The target was the bacterial thiamine biosynthesis protein ThiS.

Target sequence: MAGSSAGGLPAGPGFATFSAMAATIAIEVNGERREVPAPATVADLLARIGLDPRKVAVERNLEIVPRSTYATTALAAGDRLEIVHFIGGG

Starting nanobody, numbered sequentially along the chain: QVQLVESGGGSVQAGGSLRLSCAASGYTSSIKWYGWFRQAPGKEREGVAALLVRSGRAYYADSVKGRFTVSLDNAKNTVYLQMNSLKPEDTALYYCAAASRPIIYVGDPSSYDYWGQGTQVTVSA

Computed backbone of the complex, before any changes:
């Protein structure tokens, strides 16, 4: 740590970029544990899974996440998400 | 390992109501999702509604939202589909399905492991 930023890290590119890639959080998606890179938003998670945000419903910790907020809704360790993609409906 | 039996189908005039039942038996504690699907003659099977057992939260195809309600009586291992304001286009063979694994594509038949034999719903104009 001495002589650099926060734990030999950081910001940059720098030092063991492998350490920065170890920053993940554990969440549940539809009852199944997943580790995702941190920081991440709901939008980032949908993109990682490959889901079209216009075609899903998302609940986080039993509350609806409005679609307009997907890009600004941060995920936290221990979050429980329900993501539902309803194709073929109706 | 899981068996599903639908009942409650029949004929009704447009605007009417029907309630379908799906009795599950066998290793029902493994079920994470129930789904209702339907198939009209000459058409592909399509998702109608789905229910997550853990939360009781229900999800619906746009074409039935506001008219159909799915519910679960967990003590009886029976899922219901209440169908109100029925239209002729709701005429189909209705299937109950169950999945014992986490799924995201809840309206996709390929997500489900177990299927009933279907019950016919006919809605006349």
């Amino acid at each position: 740590m001495a002589g650099s930023s926060a734990g030999g890290l950081p910001a940059g590119p720098g030092f063991a970029t492998f350490s920065a890639m170890a920053a993940t959080i554990a969440i549940e998606v539809n009852g199944e544990r997943r580790e995702v890179p941190a920081p991440a938003t709901v939008a980032d998670l949908l993109a990682r899974i490959g889901l079209d945000p216009r075609k899903v419903a998302v609940e986080r910790n039993l509350e609806i996440v409005p679609r307009s907020t997907y890009a600004t809704t941060a995920l936290a360790a221990g979050d429980r998400l329900e993501i539902v993609h309803f194709i073929g409906g109706g | 390992q899981v068996q599903l039996v639908e009942s409650g189908g029949g004929s009704v005039q447009a605007g009417g109501s029907l309630r379908l039942s799906c009795a599950a038996s066998g290793y029902t504690s493994s079920i994470k999702w129930y789904g209702w699907f339907r198939q009209a003659p000459g058409k592909e099977r399509e998702g109608v509604a789905a229910l997550l057992v853990r939360s009781g939260r229900a999800y619906y195809a746009d074409s039935v939202k506001g008219r159909f309600t799915v519910s679960l009586d967990n003590a009886k291992n029976t899922v219901y589909l209440q169908m109100n304001s029925l239209k002729p286009e709701d005429t189909a063979l209705y299937y109950c399905a169950a999945a014992s694994r986490p799924i995201i594509y809840v309206g996709d038949p390929s997500s489900y492991d177990y299927w009933g034999q279907g019950t016919q719903v006919t809605v006349s104009a």

All structures and outcomes here were computed, and none has been tested experimentally.

## R54S/I103V

The R54S/I103V mutant was predicted to bind far worse than the starting design. In the binder's CDR2, R54 had formed salt bridges with target E28 and E82, while in CDR3, I103 had hydrogen-bonded to the backbone of its partner or through its own at target N30. The mutant had no reliable docking. Serine cannot replace a long cationic side chain, but the two substitutions were not separated.

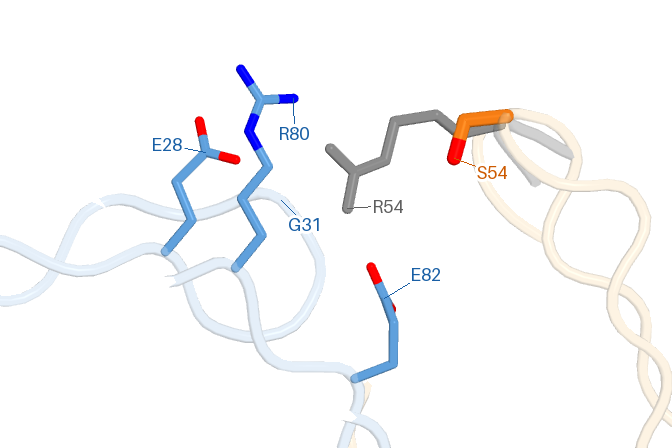
R54S near E28, R80 and E82, with the old side chain in gray, the new one in orange and target residues in blue. Throughout, dashed lines are the polar contacts of just the one model drawn; the discussion ignores those that don't recur across predictions.

## Y59R

When Y59R was introduced into the running best, still the starting design, predicted binding was essentially unchanged. This CDR2 tyrosine had rested against V84 on a target strand. Arginine kept that contact and added a salt bridge to target E59, while binder A61 reached target I87. The extra contacts brought no net gain, and tyrosine stayed.

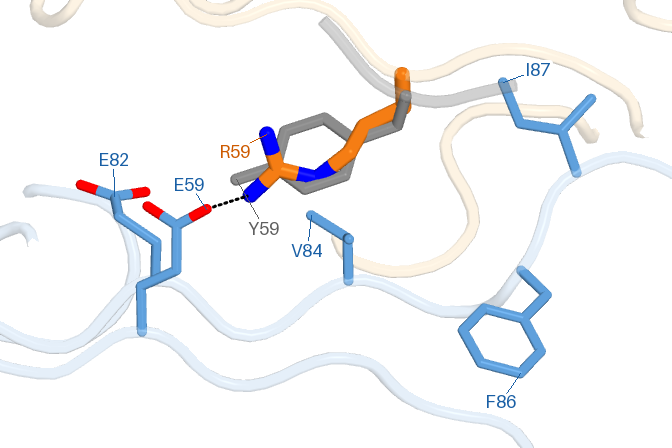
Y59R with target E59, E82, V84 and F86.

## L52K/Y105I

Judged against the running best, L52K/Y105I greatly diminished predicted binding. L52 in CDR2 had lain against target E82, and Y105 in CDR3 against target H85. Lysine might seem a natural partner for glutamate, yet the complex could not be placed with confidence. Crowding at 52 or loss of the ring at 105 could have been responsible.

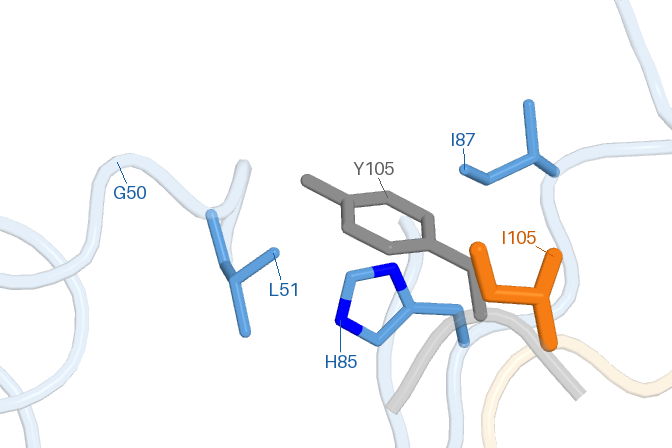
Y105I with target L51, H85 and I87.

## Y105T

The Y105T mutant was expected to bind worse. Tyrosine had offered a broad, flat face to the target's H85, whereas threonine is short and branched. No dependable binding geometry emerged, suggesting that a hydroxyl group was no substitute for the ring.

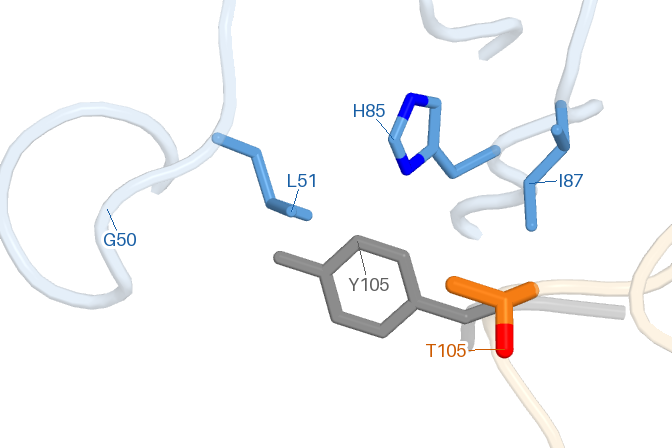
Y105T beside target L51, H85 and I87.

## Y105L

When Y105L was introduced, modelled binding weakened and the docking became uncertain. Leucine supplied hydrophobic bulk but no planar surface, so the contact with target H85 seemed to need more than a nonpolar side chain.

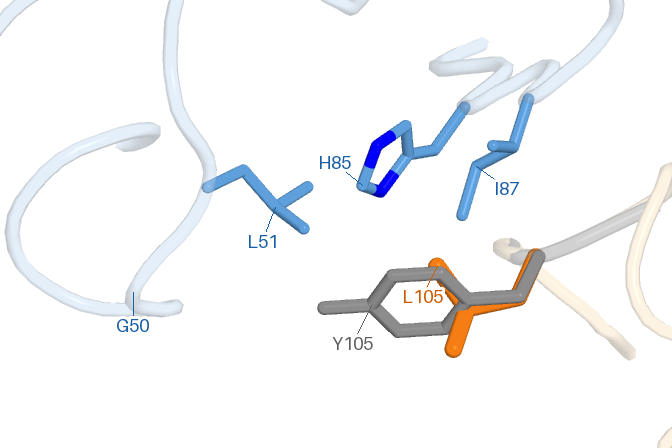
Y105L near target L51, H85 and I87.

## R57L

Against the running best, R57L caused a large fall in predicted binding. R57 in CDR2 had both lain along target E59 and formed a salt bridge with it. Leucine is shorter and offers a carboxylate no polar partner, which may explain why the mutant found no convincing position.

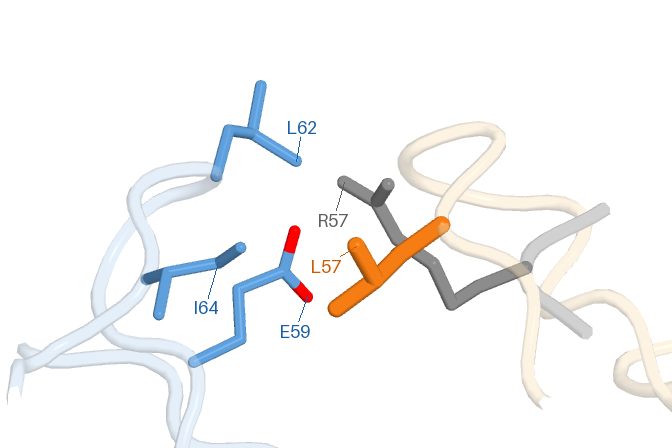
R57L with target E59, L62 and I64.

## R54H/R57Y

The R54H/R57Y mutant was computed to bind far worse, with no trustworthy docking. Together the substitutions removed the CDR2 salt bridges to target E28, E82 and E59. Polar rings apparently could not replace the reach and charge of the arginines, though the share of each was unknown.

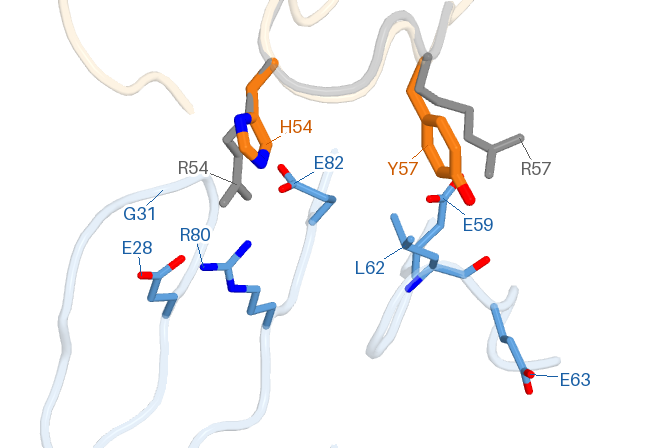
R54H/R57Y laid onto the earlier design's pose, with target E28, E59, R80 and E82.

## Y105F

With Y105F in place, predicted binding was essentially unchanged. Phenylalanine sat against target H85 just as tyrosine had. Since threonine and leucine had both fared worse, the aromatic ring appeared to matter and the hydroxyl to be dispensable. The running best kept Y105.

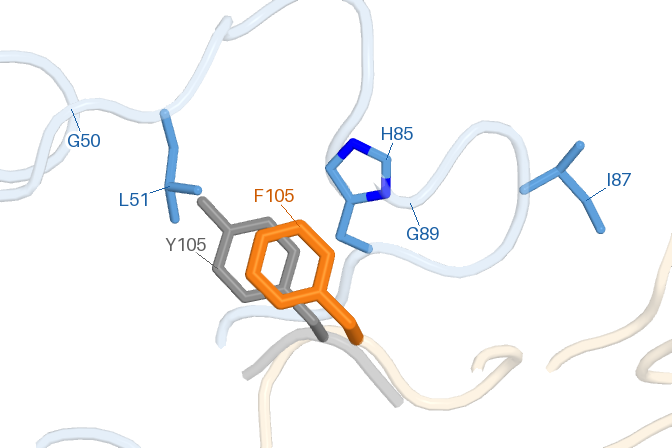
Y105F alongside target L51, H85 and I87.

## Y59M

Compared with the running best, Y59M sharply diminished expected binding. Methionine might have covered target V84 as tyrosine did, but no reliable complex was obtained. Tyrosine and the tolerated arginine both end in flat groups that can donate hydrogen bonds, a feature that methionine lacks and this site may have needed.

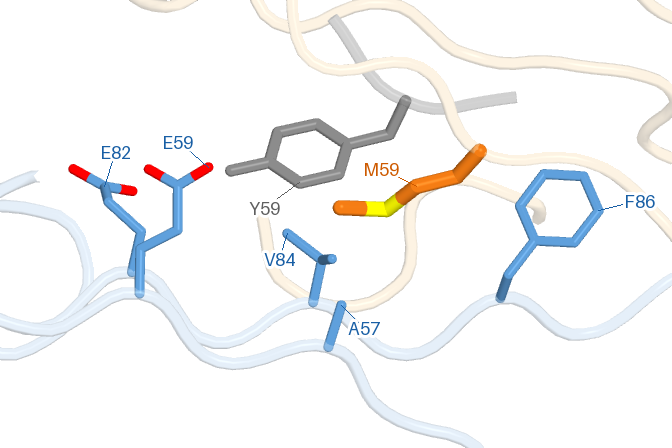
Y59M with target A57, E59, V84 and F86.

## R54G

The R54G mutant was predicted to bind worse, and its placement was uncertain. This substitution tested position 54 alone, removing the salt bridges to target E28 and E82. Arginine thus seemed useful despite the like charge of nearby target R80, although glycine may also have loosened CDR2.

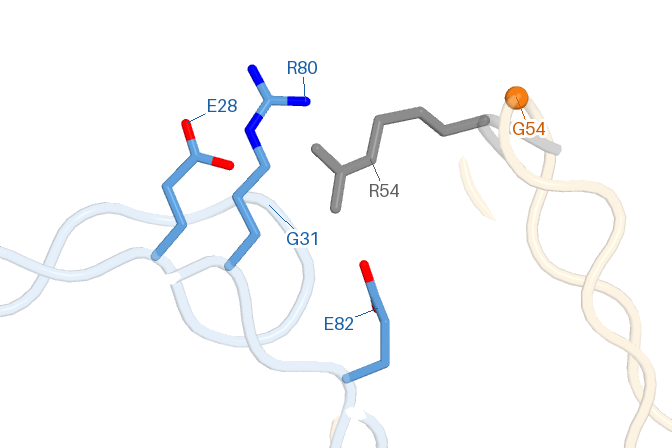
R54G laid onto the earlier design's pose, near target E28, R80 and E82.

## P102T

When P102T was introduced, computed binding was greatly weakened and no clear docking remained. P102 had touched target E32, a modest contact that hardly explained so large a loss. Proline restricts the backbone, so it may have held CDR3 in a shape suited to the target.

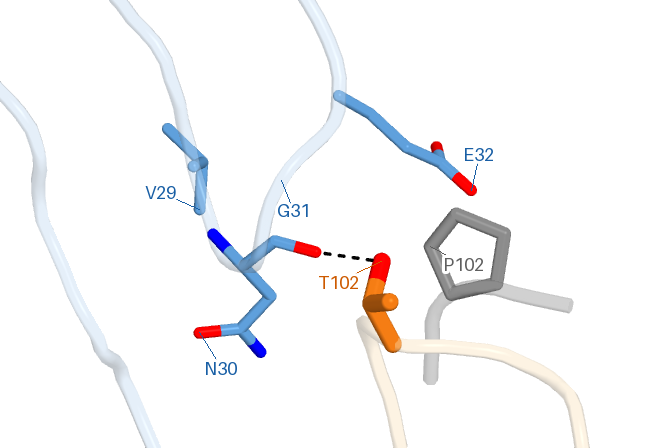
P102T beside target N30, G31 and E32.

## Y105S

Judged against the running best, Y105S diminished predicted binding. Serine left little side chain to meet target H85, and the model could not settle on a complex. As with threonine, a hydroxyl without the ring seemed insufficient.

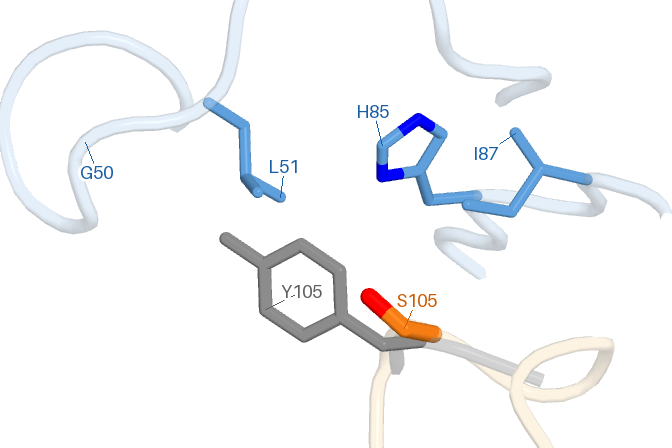
Y105S with target L51, H85 and I87.

## A50M

The A50M mutant was expected to bind about as well as the running best. Alanine in CDR2 had only grazed target F86. Methionine made fuller contact, and binder Y59 also met F86. The larger side chain fitted but offered no evident advantage, so it was not kept.

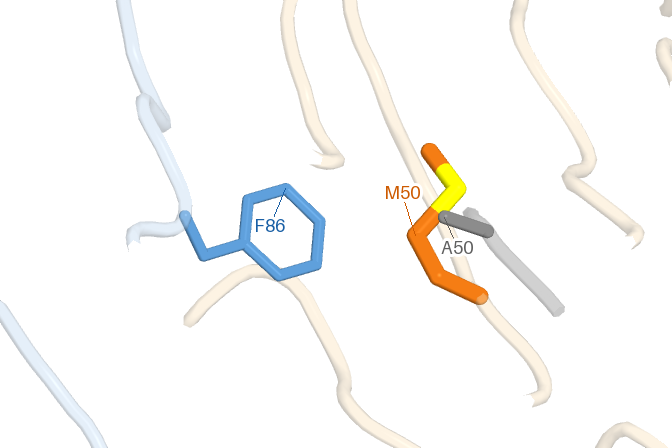
A50M next to target F86.

## V106I

When V106I was introduced, predicted binding improved, and this mutant became the running best. V106 in CDR3 had contacted target V84 and F86 and formed a backbone hydrogen bond with H85. Isoleucine contacted V84 and I87, and framework residue A61 also reached I87, though the F86 contact and hydrogen bond at 106 were no longer seen. The extra carbon probably fitted this hydrophobic patch better while preserving valine's strand-friendly branching.

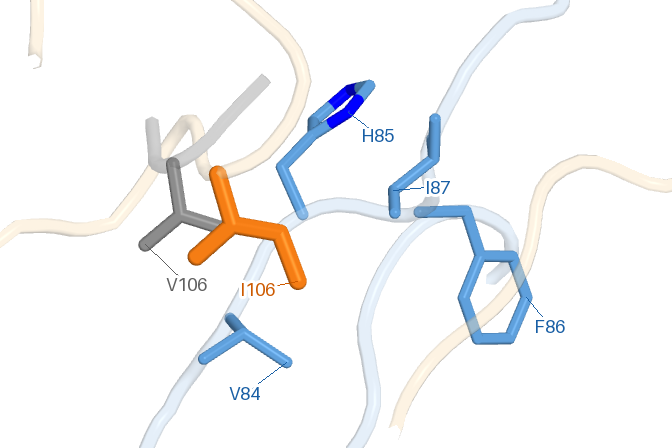
V106I among target V84, H85, F86 and I87.

## L52N/I104L

Against the running best, which now carried I106, L52N/I104L improved modelled binding, and both substitutions were carried forward. L52 had merely leaned on target E82, whereas asparagine hydrogen-bonded to both E59 and E82, as suits an amide facing acidic residues. In CDR3, L104 retained isoleucine's contacts with target L51 and V84 and its backbone hydrogen bond with H85, and also nestled against I83 and H85.

The surrounding interface shifted too. Binder R54 met target L62, S55 hydrogen-bonded to E59, and Y59 reached A57. Meanwhile, the R57 salt bridge to E59, the P102 contact with E32 and the I103 hydrogen bond to N30 disappeared. Neither substitution was tested alone, so the gain belonged to the pair.

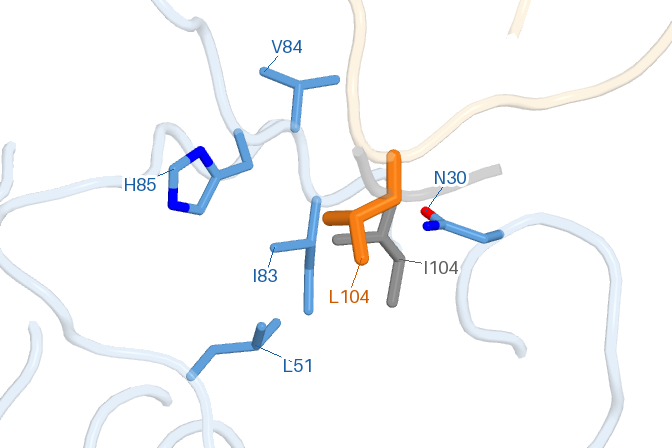
I104L with target L51, I83, V84 and H85.

## Y59W

The Y59W mutant was predicted to bind far worse than the new running best. By this stage, Y59 lay against target A57, E59, V84 and F86 and hydrogen-bonded to E59. The tryptophan version had no credible docking. Its wider ring probably fitted poorly and could not put a donor where the hydroxyl had been.

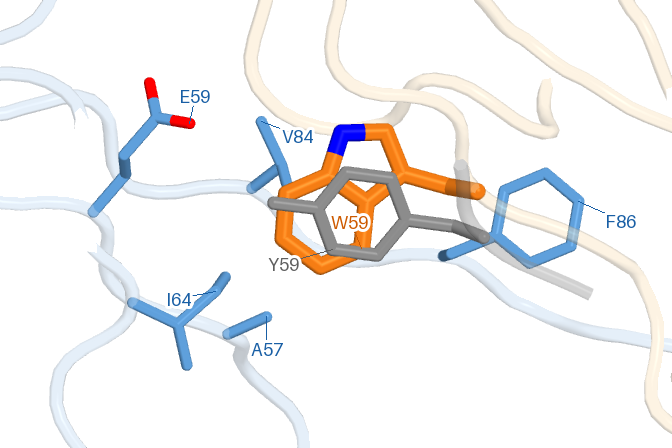
Y59W amid target A57, E59, V84 and F86.

## R54A/L104E

When R54A/L104E was introduced, expected binding fell steeply and the complex became unreliable. Alanine removed R54's contact with target L62 and salt bridge to E82. Glutamate put a charge where L104 had sat among target L51, I83, V84 and H85, a largely nonpolar setting in which shedding water would be costly. Either change could have contributed.

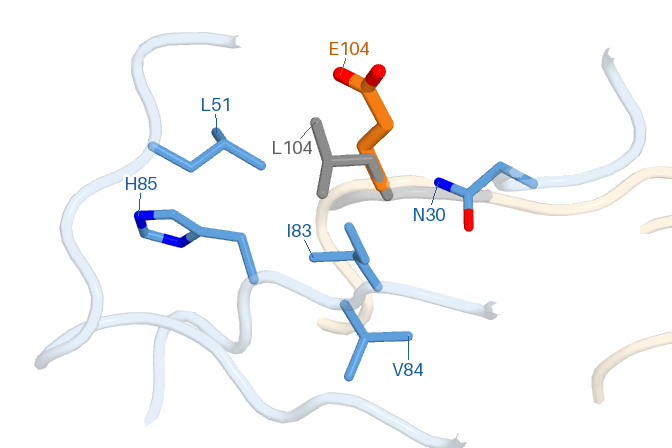
L104E laid onto the earlier design's pose, with target L51, I83, V84 and H85.

## K32H

Judged against the running best, K32H improved predicted binding and was kept. The CDR1 lysine had made no persistent contact with the target, while histidine lay against target E82 and hydrogen-bonded to it. A compact polar ring apparently engaged this glutamate more steadily than a flexible, positively charged chain.

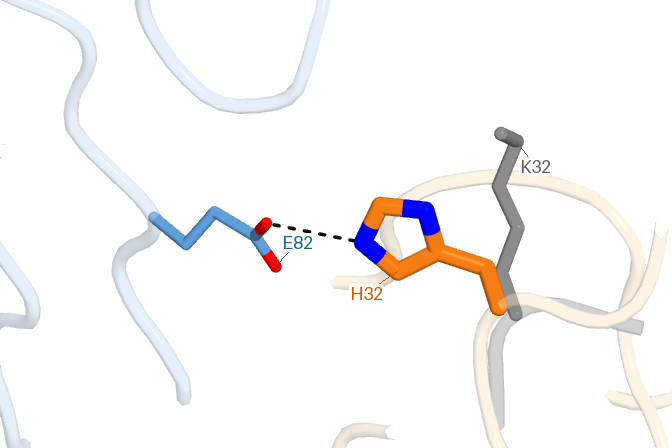
K32H beside target E82.

## What the predictions favored

The best design overall was K32H/L52N/I104L/V106I, predicted to bind far better than the start and with a confidently modelled interface.

Final sequence: QVQLVESGGGSVQAGGSLRLSCAASGYTSSIHWYGWFRQAPGKEREGVAALNVRSGRAYYADSVKGRFTVSLDNAKNTVYLQMNSLKPEDTALYYCAAASRPILYIGDPSSYDYWGQGTQVTVSA

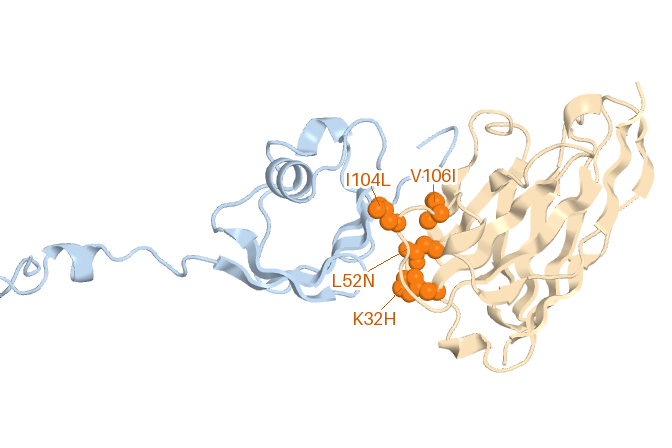
The whole final complex, with the target in pale blue, the binder in pale orange and side chains that differ from the start as orange spheres.

The predictions favored a hydrophobic CDR3 running along target residues I83 to F86. Binder L104 and I106 both formed backbone hydrogen bonds with H85 in the final model, with L104 against L51, I83 and V84, and I106 against V84 and F86. Between them, position 105 needed an aromatic ring, tyrosine or phenylalanine, to meet H85. Binder W33 also covered V84, and proline was preferred to threonine at 102.

Around the target's acidic E59 and E82, the predictions favored well-placed hydrogen-bond donors: binder H32, N52, S55 and Y59. Arginines at 54 and 57 were worth retaining, although in the final model they lay against target L62, and E59 and I64, without their original salt bridges. The changes to avoid were stripping those arginines, losing the ring at 105, placing methionine or tryptophan at 59 and, on the evidence of a double mutant only, putting a charge at 104.